# Tuning an antibody Fv against PhnB

The target is PhnB, a bacterial protein, and the sequence used here may cover just one domain of it. The site combines a helical face and neighbouring hydrophobic residues with loops carrying acidic side chains. Every structure and outcome below is computed, and none comes from a binding measurement.

Target sequence: MNTIELDMIVTDSLVALRTYRSVFDVAVIQETSFDPGLNEAVFSIYGLTIHLLDENPDYQLAAPKENQIFPFWINVTVSDINITFNKALNSGFTEIQPITNIPDFGVSNAVLQDPFGYQWMLHEVHEEKSPEELEKMMKETFKG

Starting Fv: VH: QVQLQESGPGLVAPSQSLSITCTVSGFSLTLNSVNWVRQPPGKGLEWLGMIRSSGDTYYNSALKSRLSISKDNSKSQVFLKMNSLHTDDTARYYCARDQYYALAYWGQGTTLTVSS VL: DIVLTQSPASLSASVGETVTITCRASGNIKGYLAWYQQKQGKSPQLLVYYAFLLNDGVPSRFSGSGSGTQYSLKINSLQPEDFGSYYCQHYYDNTATFGGGTKLEIK

Predicted structure:
């Protein structure tokens, strides 16, 4: 069976695992206990498997640089955006976009940067909208 | 179970050399580093240096000229050598394994007294 | 070379009080700061790593915080077993250094 997983290079994979565990509900699959640069940690978060790899120049594994901007977010749908947002702020994440309610789309969103340089979109659904409803609202938004 | 145990001579005269052995179990020196830390009586902790899994060594800059750290991976032993001992080198000497960029596992330490 | 300035050097408190110990770094250490407890006659024990993560088995009354150059260890509802010495440590990129220590005594 085909599958997809995400690999994230971080300064310390064991630290990152525990940081994400302090914010999200994660299932630890495996982790090593070696020197920095040699570790990896694997966990499942809401159905996605993530591999954390230590940065290591000898293997051309580079963590994000300070102030590096990525053209993507890790988008996580959560049951209570306020709880998760506050947990993240208490776990070394920084606010990029505050919790914003977007009633036309039935959601609240926030964007945070984690201590390792990756960005996370927190997404809470208050009212599910069909693809047709969303397209209609987008058309109305563009008219002005 | 991760364990570290230091052994050394206990008493050494000034100007002589020290050799302390850290024997480890529950982990591999080919995959983990070991640090050396000392504590003079009634004083704080002083980092001495470390040996990486690769065999690379790093030292406290103030003591670098007198220190040498080496290891024997097959014997699970790390060695601290210090030359030109002074009475100020009297301390409890610890070896410790890092994890998380912190010293997560410590030995019990061994006391070195430098006295004529 | 990073220098850690730990304060206070000694502190007296009663059981049940909340205490805070601080550690100031001479430069930005990006959260790579650990806290250790050392009871009289014993080896140091890791309490906190990466500024805020508790080591396994450490009671939740301990907490670490801080960023950049300023870091703190907080002990809520102090217990008799908490007295002893506390050290901060910066360790990253093949170098390590300890703060001067804080001796916590029970009144």

Numbering runs sequentially along each chain, without an antibody numbering scheme. Binder residues are marked heavy or light, and unmarked residues belong to PhnB.

At the start, heavy CDR-H1 and CDR-H2 meet the target loop containing S33, F34 and D35. Heavy CDR-H3 and the light CDR-L2 region share the helix carrying L14, V15 and R18. Each candidate is made from, and compared with, the current lead, initially this starting Fv.

## The heavy chain at the helix and the D35 loop

The first candidate, heavy Y100K, is inferior by the score. The CDR-H3 tyrosine lies against L14 and R18 and hydrogen-bonds to R18. Lysine touches L14 and V15, but loses that bond and places a positive charge near the arginine, a plausible source of the penalty. Several contacts elsewhere also lapse, and a new salt bridge from heavy R52 to D35 does not compensate.

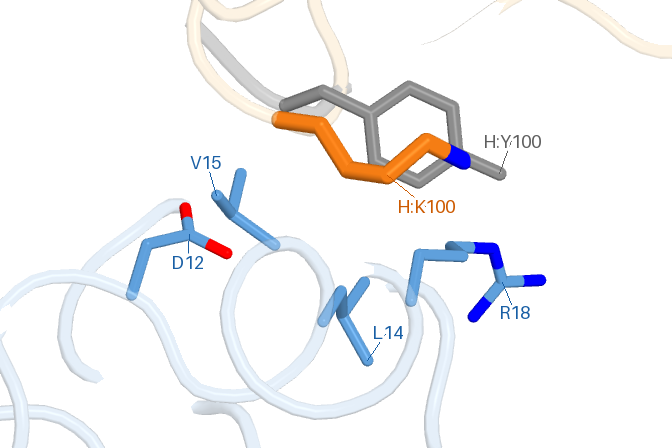
Heavy Y100K near D12, L14, V15 and R18, with the old side chain gray, the new one orange and target residues blue. Only one of the repeated predictions is pictured each time, with dashes for its possible hydrogen bonds; the text goes by what most predictions agree on, which may be fewer bonds.

Heavy R52F + Y100I is strongly disfavored by the calculation. In the current lead, heavy R52 in CDR-H2 only grazes D35 and P36, while heavy Y100 holds the helix. The candidate cannot be placed reliably, so its contacts are unknown. Removing both a positive charge near D35 and a hydrogen-bond partner for R18 may be responsible, but the effects cannot be separated.

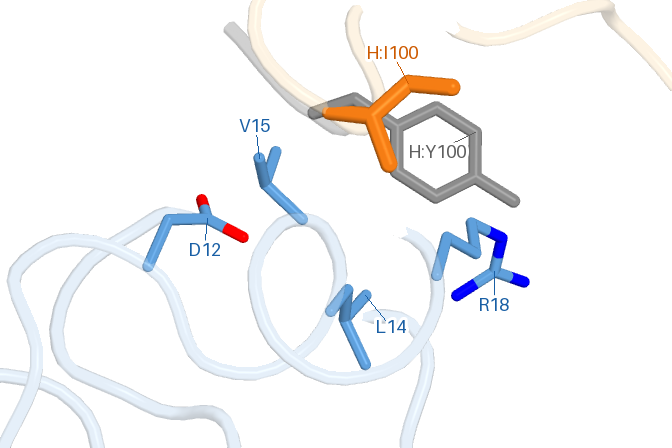
Heavy Y100I with target D12, L14, V15 and R18.

The calculation disfavors heavy L31H + S53R. In CDR-H1, histidine keeps the leucine's contact with F34 and its backbone hydrogen bond to D35. In CDR-H2, serine bonds to D35 through both backbone and side chain, whereas arginine gives up both bonds and rests on L38. That makes heavy S53R the likelier culprit, although it is not tested alone.

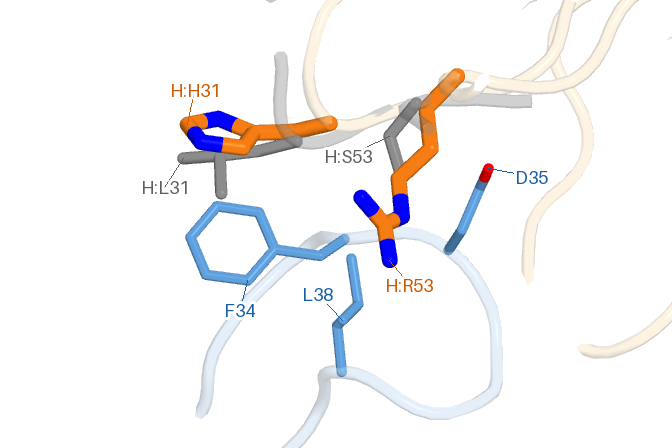
Heavy L31H + S53R with target F34, D35 and L38.

## Light CDR-L2 and the adjoining framework

Light Y50D + F52S is far inferior by the score. In the current lead, light Y50 covers V15, P115 and F116, and light F52 lies against T19 and S91. No trustworthy binding arrangement emerges for the candidate. Losing two rings at once, or bringing a carboxylate to a nonpolar patch, could account for this.

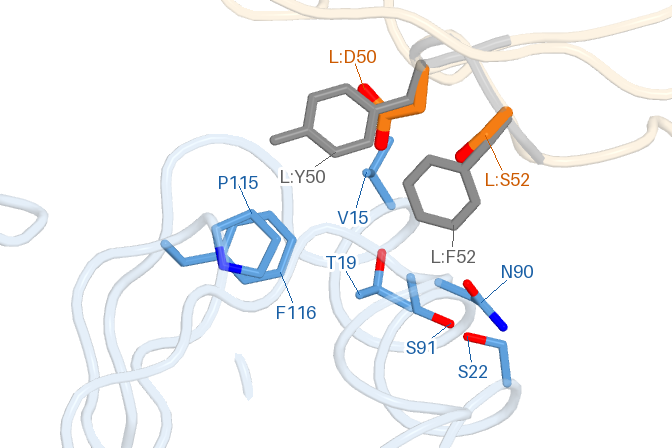
Light Y50D + F52S, overlaid on the earlier design's pose, with target V15, T19, S91, P115 and F116.

Light Y49W, a framework substitution, is heavily disfavored by the calculation. Tryptophan still lies against V15 and R18, but the tyrosine's hydrogen bond to R18 is gone. Heavy Y100 also loses its bond to R18, heavy Q99 leaves L14, and heavy Y101 leaves D12. The larger ring seems to disturb a junction shared by both chains, so staying aromatic is not enough here.

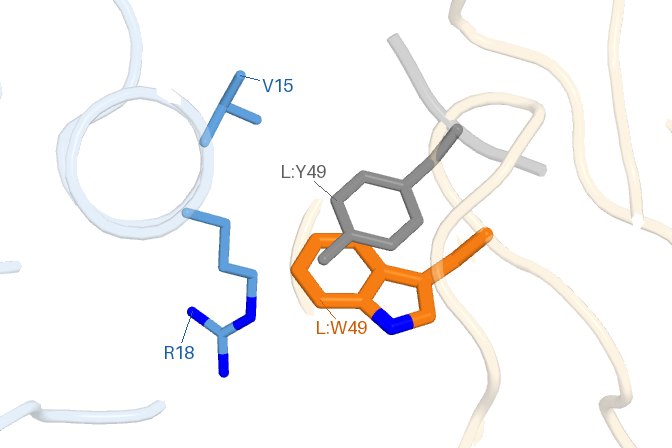
Light Y49W with target V15 and R18.

## Heavy CDR-H2 beside D35

By the score, heavy S53L is inferior. Leucine touches D35 and L38 but makes neither of the serine's hydrogen bonds. Heavy R52 gains a salt bridge to D35, while light K30 loses its bridge to E66. Leucine and arginine both forfeit the same bonds at heavy 53, suggesting that this spot suits a small hydrogen-bond donor.

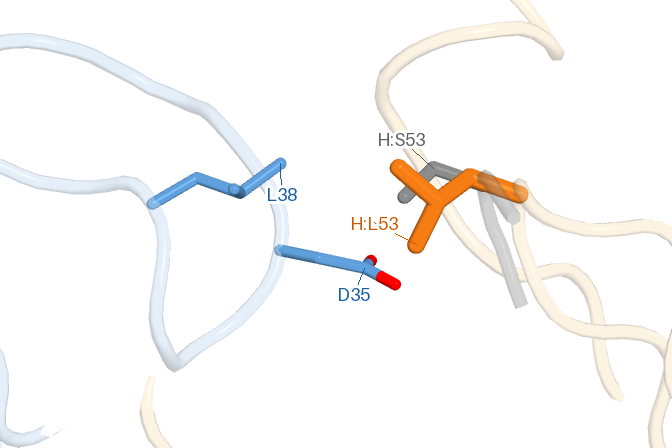
Heavy S53L with target D35 and L38.

## The P115 patch and the edges of the site

Light Y50S is about level with the current lead by the score and is not kept. Serine only brushes V15, where tyrosine covers V15, P115 and F116. The contacts do not explain why this costs so little. It does suggest that losing this ring is not, by itself, the problem with light Y50D + F52S.

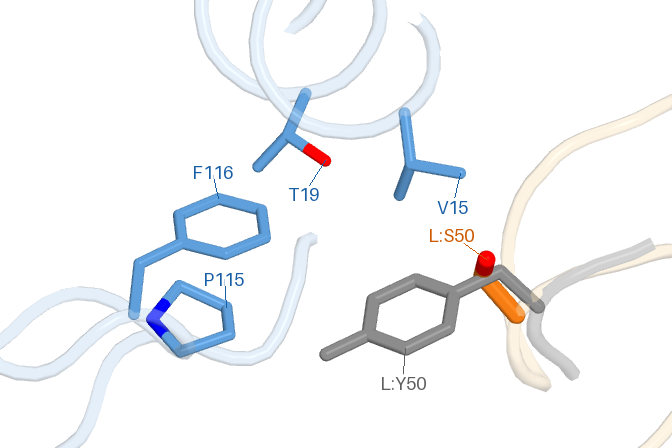
Light Y50S with target V15, T19, P115 and F116.

Light G31H is favored by the calculation and becomes the current lead. The CDR-L1 glycine has no persistent target contact, and histidine makes only glancing contact with G92 and P115. Heavy Y101 also loses its contact with D12. The contacts offer little explanation, though replacing a flexible glycine might steady the loop.

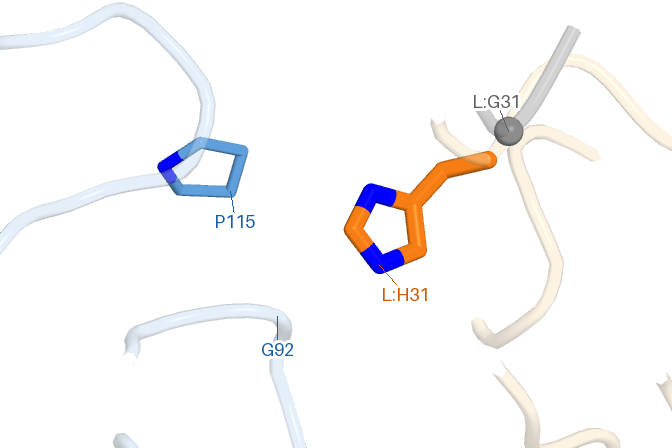
Light G31H with target G92 and P115.

The calculation is essentially indifferent to heavy S54R, so the current lead stays. This CDR-H2 serine makes no lasting target contact, while arginine reaches D58 and forms a salt bridge. An ion pair at the edge of a site may barely repay the cost of shedding water and ordering a long side chain.

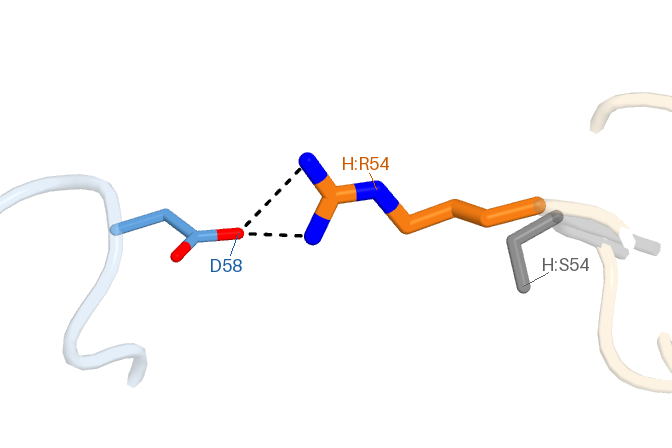
Heavy S54R with target D58.

Light Y50F + D93K is superior by the score, and both substitutions join light G31H in the current lead. Phenylalanine retains the contacts with V15, P115 and F116, nonpolar side chains with no need for a hydroxyl. In CDR-L3, lysine replaces an aspartate with no stable target partner and forms a salt bridge to E55. Light Y92 gains a hydrogen bond to E55, heavy R52 bridges to D35, and heavy Y101 returns to D12. Matching the charge of E55 is the more apparent explanation, but neither substitution is isolated.

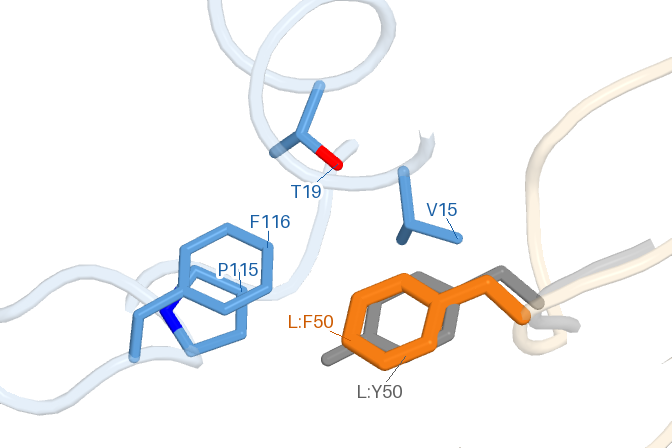
Light Y50F with target V15, T19, P115 and F116.

## Partners of D35, E55, T11 and F34

The calculation strongly disfavors heavy R52L + light K93S. Leucine scarcely reaches D35 and serine has no steady contact with the target, so two salt bridges disappear together. Unlike the added bridge to D58, at least one of these appears to matter considerably.

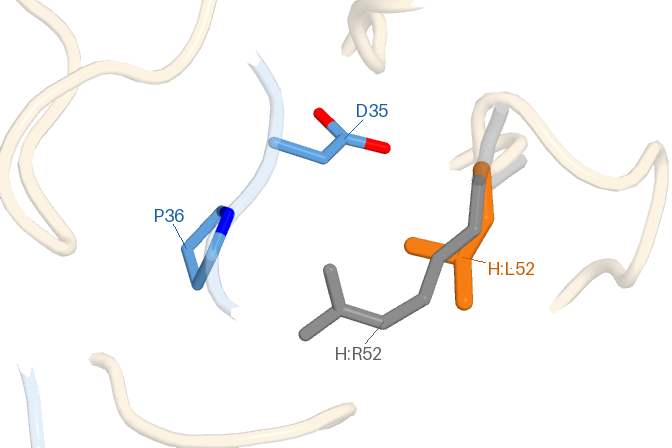
Heavy R52L with target D35 and P36.

Light Y32L + F50P proves much inferior by the score. In the current lead, light Y32 in CDR-L1 touches and hydrogen-bonds to T11, and light F50 covers the P115 patch. The candidate's placement is too uncertain to assign contacts. Leucine lacks the hydroxyl, and proline may distort CDR-L2. Since serine is tolerated at light 50 in the starting Fv, these seem likelier causes than the loss of that ring alone.

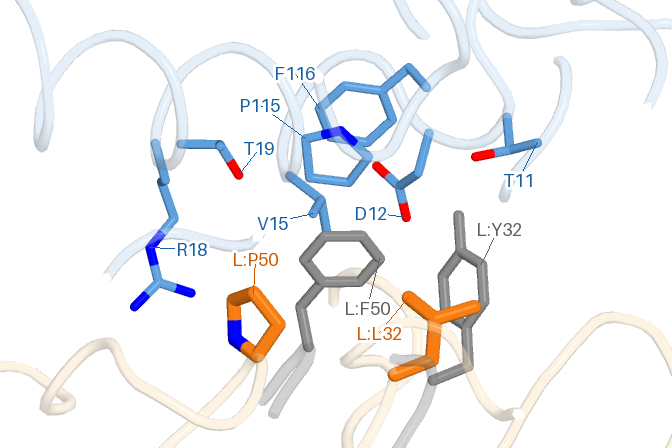
Light Y32L + F50P with target T11, D12, V15, P115 and F116.

With heavy L31F, the score is practically unchanged, and the candidate is not carried forward. Phenylalanine keeps the F34 contact and the backbone bond to D35, although heavy N32 loses its bond to the backbone of target S33. Leucine, histidine and phenylalanine all make the same contacts here, so backbone placement may matter more than side-chain identity.

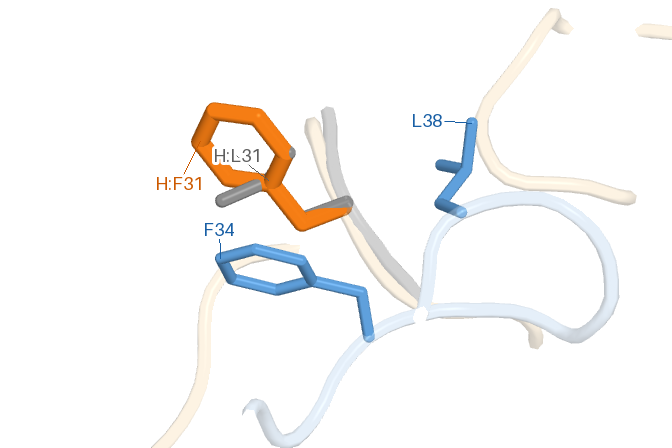
Heavy L31F with target F34 and L38.

## Within CDR-H3 and CDR-L3

The calculation favors heavy A104L + light Y91L, which becomes the current lead. Neither position has a persistent target contact before or after, but other residues shift. Heavy Q99 trades its hydrogen bond to target S33 for one to the F34 backbone, and now nestles against target S33. Heavy R97 loses a hydrogen bond to that serine's side chain, and light Y49 loses contact with V15. Repacking within the Fv may reposition CDR-H3, though neither substitution can be credited alone.

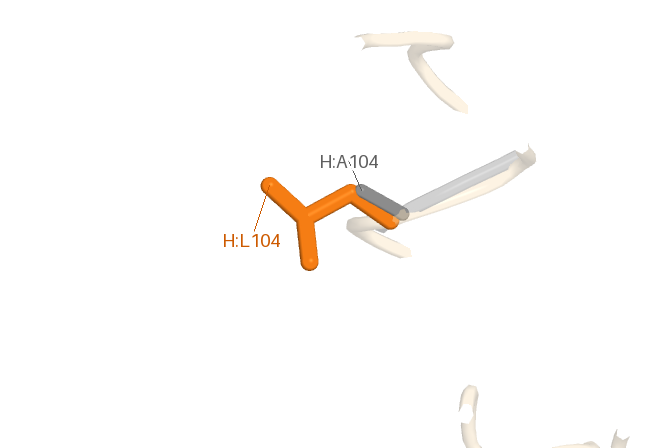
Heavy A104L, with no target residue close enough to be drawn.

## The whole interface

This last candidate is the best overall, carrying heavy A104L and light G31H + Y50F + Y91L + D93K. It is far superior to the starting Fv by the score, and its interface is predicted with confidence.

Final Fv: VH: QVQLQESGPGLVAPSQSLSITCTVSGFSLTLNSVNWVRQPPGKGLEWLGMIRSSGDTYYNSALKSRLSISKDNSKSQVFLKMNSLHTDDTARYYCARDQYYALLYWGQGTTLTVSS VL: DIVLTQSPASLSASVGETVTITCRASGNIKHYLAWYQQKQGKSPQLLVYFAFLLNDGVPSRFSGSGSGTQYSLKINSLQPEDFGSYYCQHLYKNTATFGGGTKLEIK

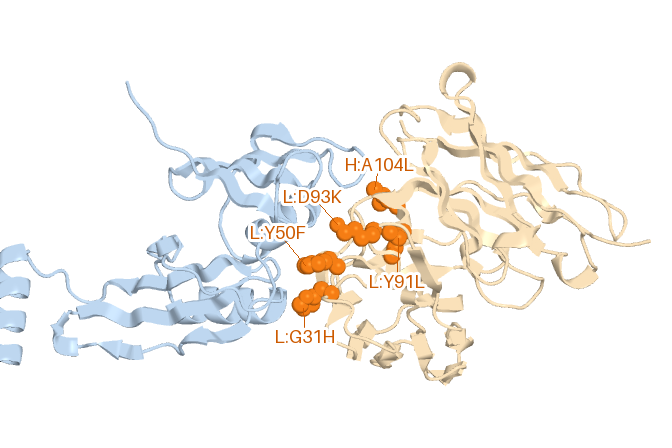
The final complex, with PhnB pale blue, the Fv pale orange and side chains that differ from the start as orange spheres.

Around D35, the predictions favor small hydrogen-bond donors, heavy S33 and S53, alongside the positive charge of heavy R52. At R18 they favor two tyrosines, heavy Y100 and light Y49, each supplying a ring and a hydrogen bond. The preferred design also pairs light K93 with E55 and light K30 with E66, keeps light Y32 bonded to T11, and lays light F52 against T19 and S91. Evidence for heavy R52 and light Y32, F52 and K93 comes only from paired substitutions, and heavy S33 and light K30 are never varied.

There is more freedom at heavy 31, where leucine or phenylalanine serves, and at light 50, where phenylalanine fits but serine is tolerated. Positions with little or no target contact also deserve attention, since the predictions favor histidine at light 31 and the leucine pair at heavy 104 and light 91.

The predictions argue against a positive charge at heavy 100 beside R18, a larger ring at light 49, and bulky replacements for heavy S53. They also disfavor stripping two contacting aromatics from the light chain at once, or removing the D35 and E55 salt bridges together.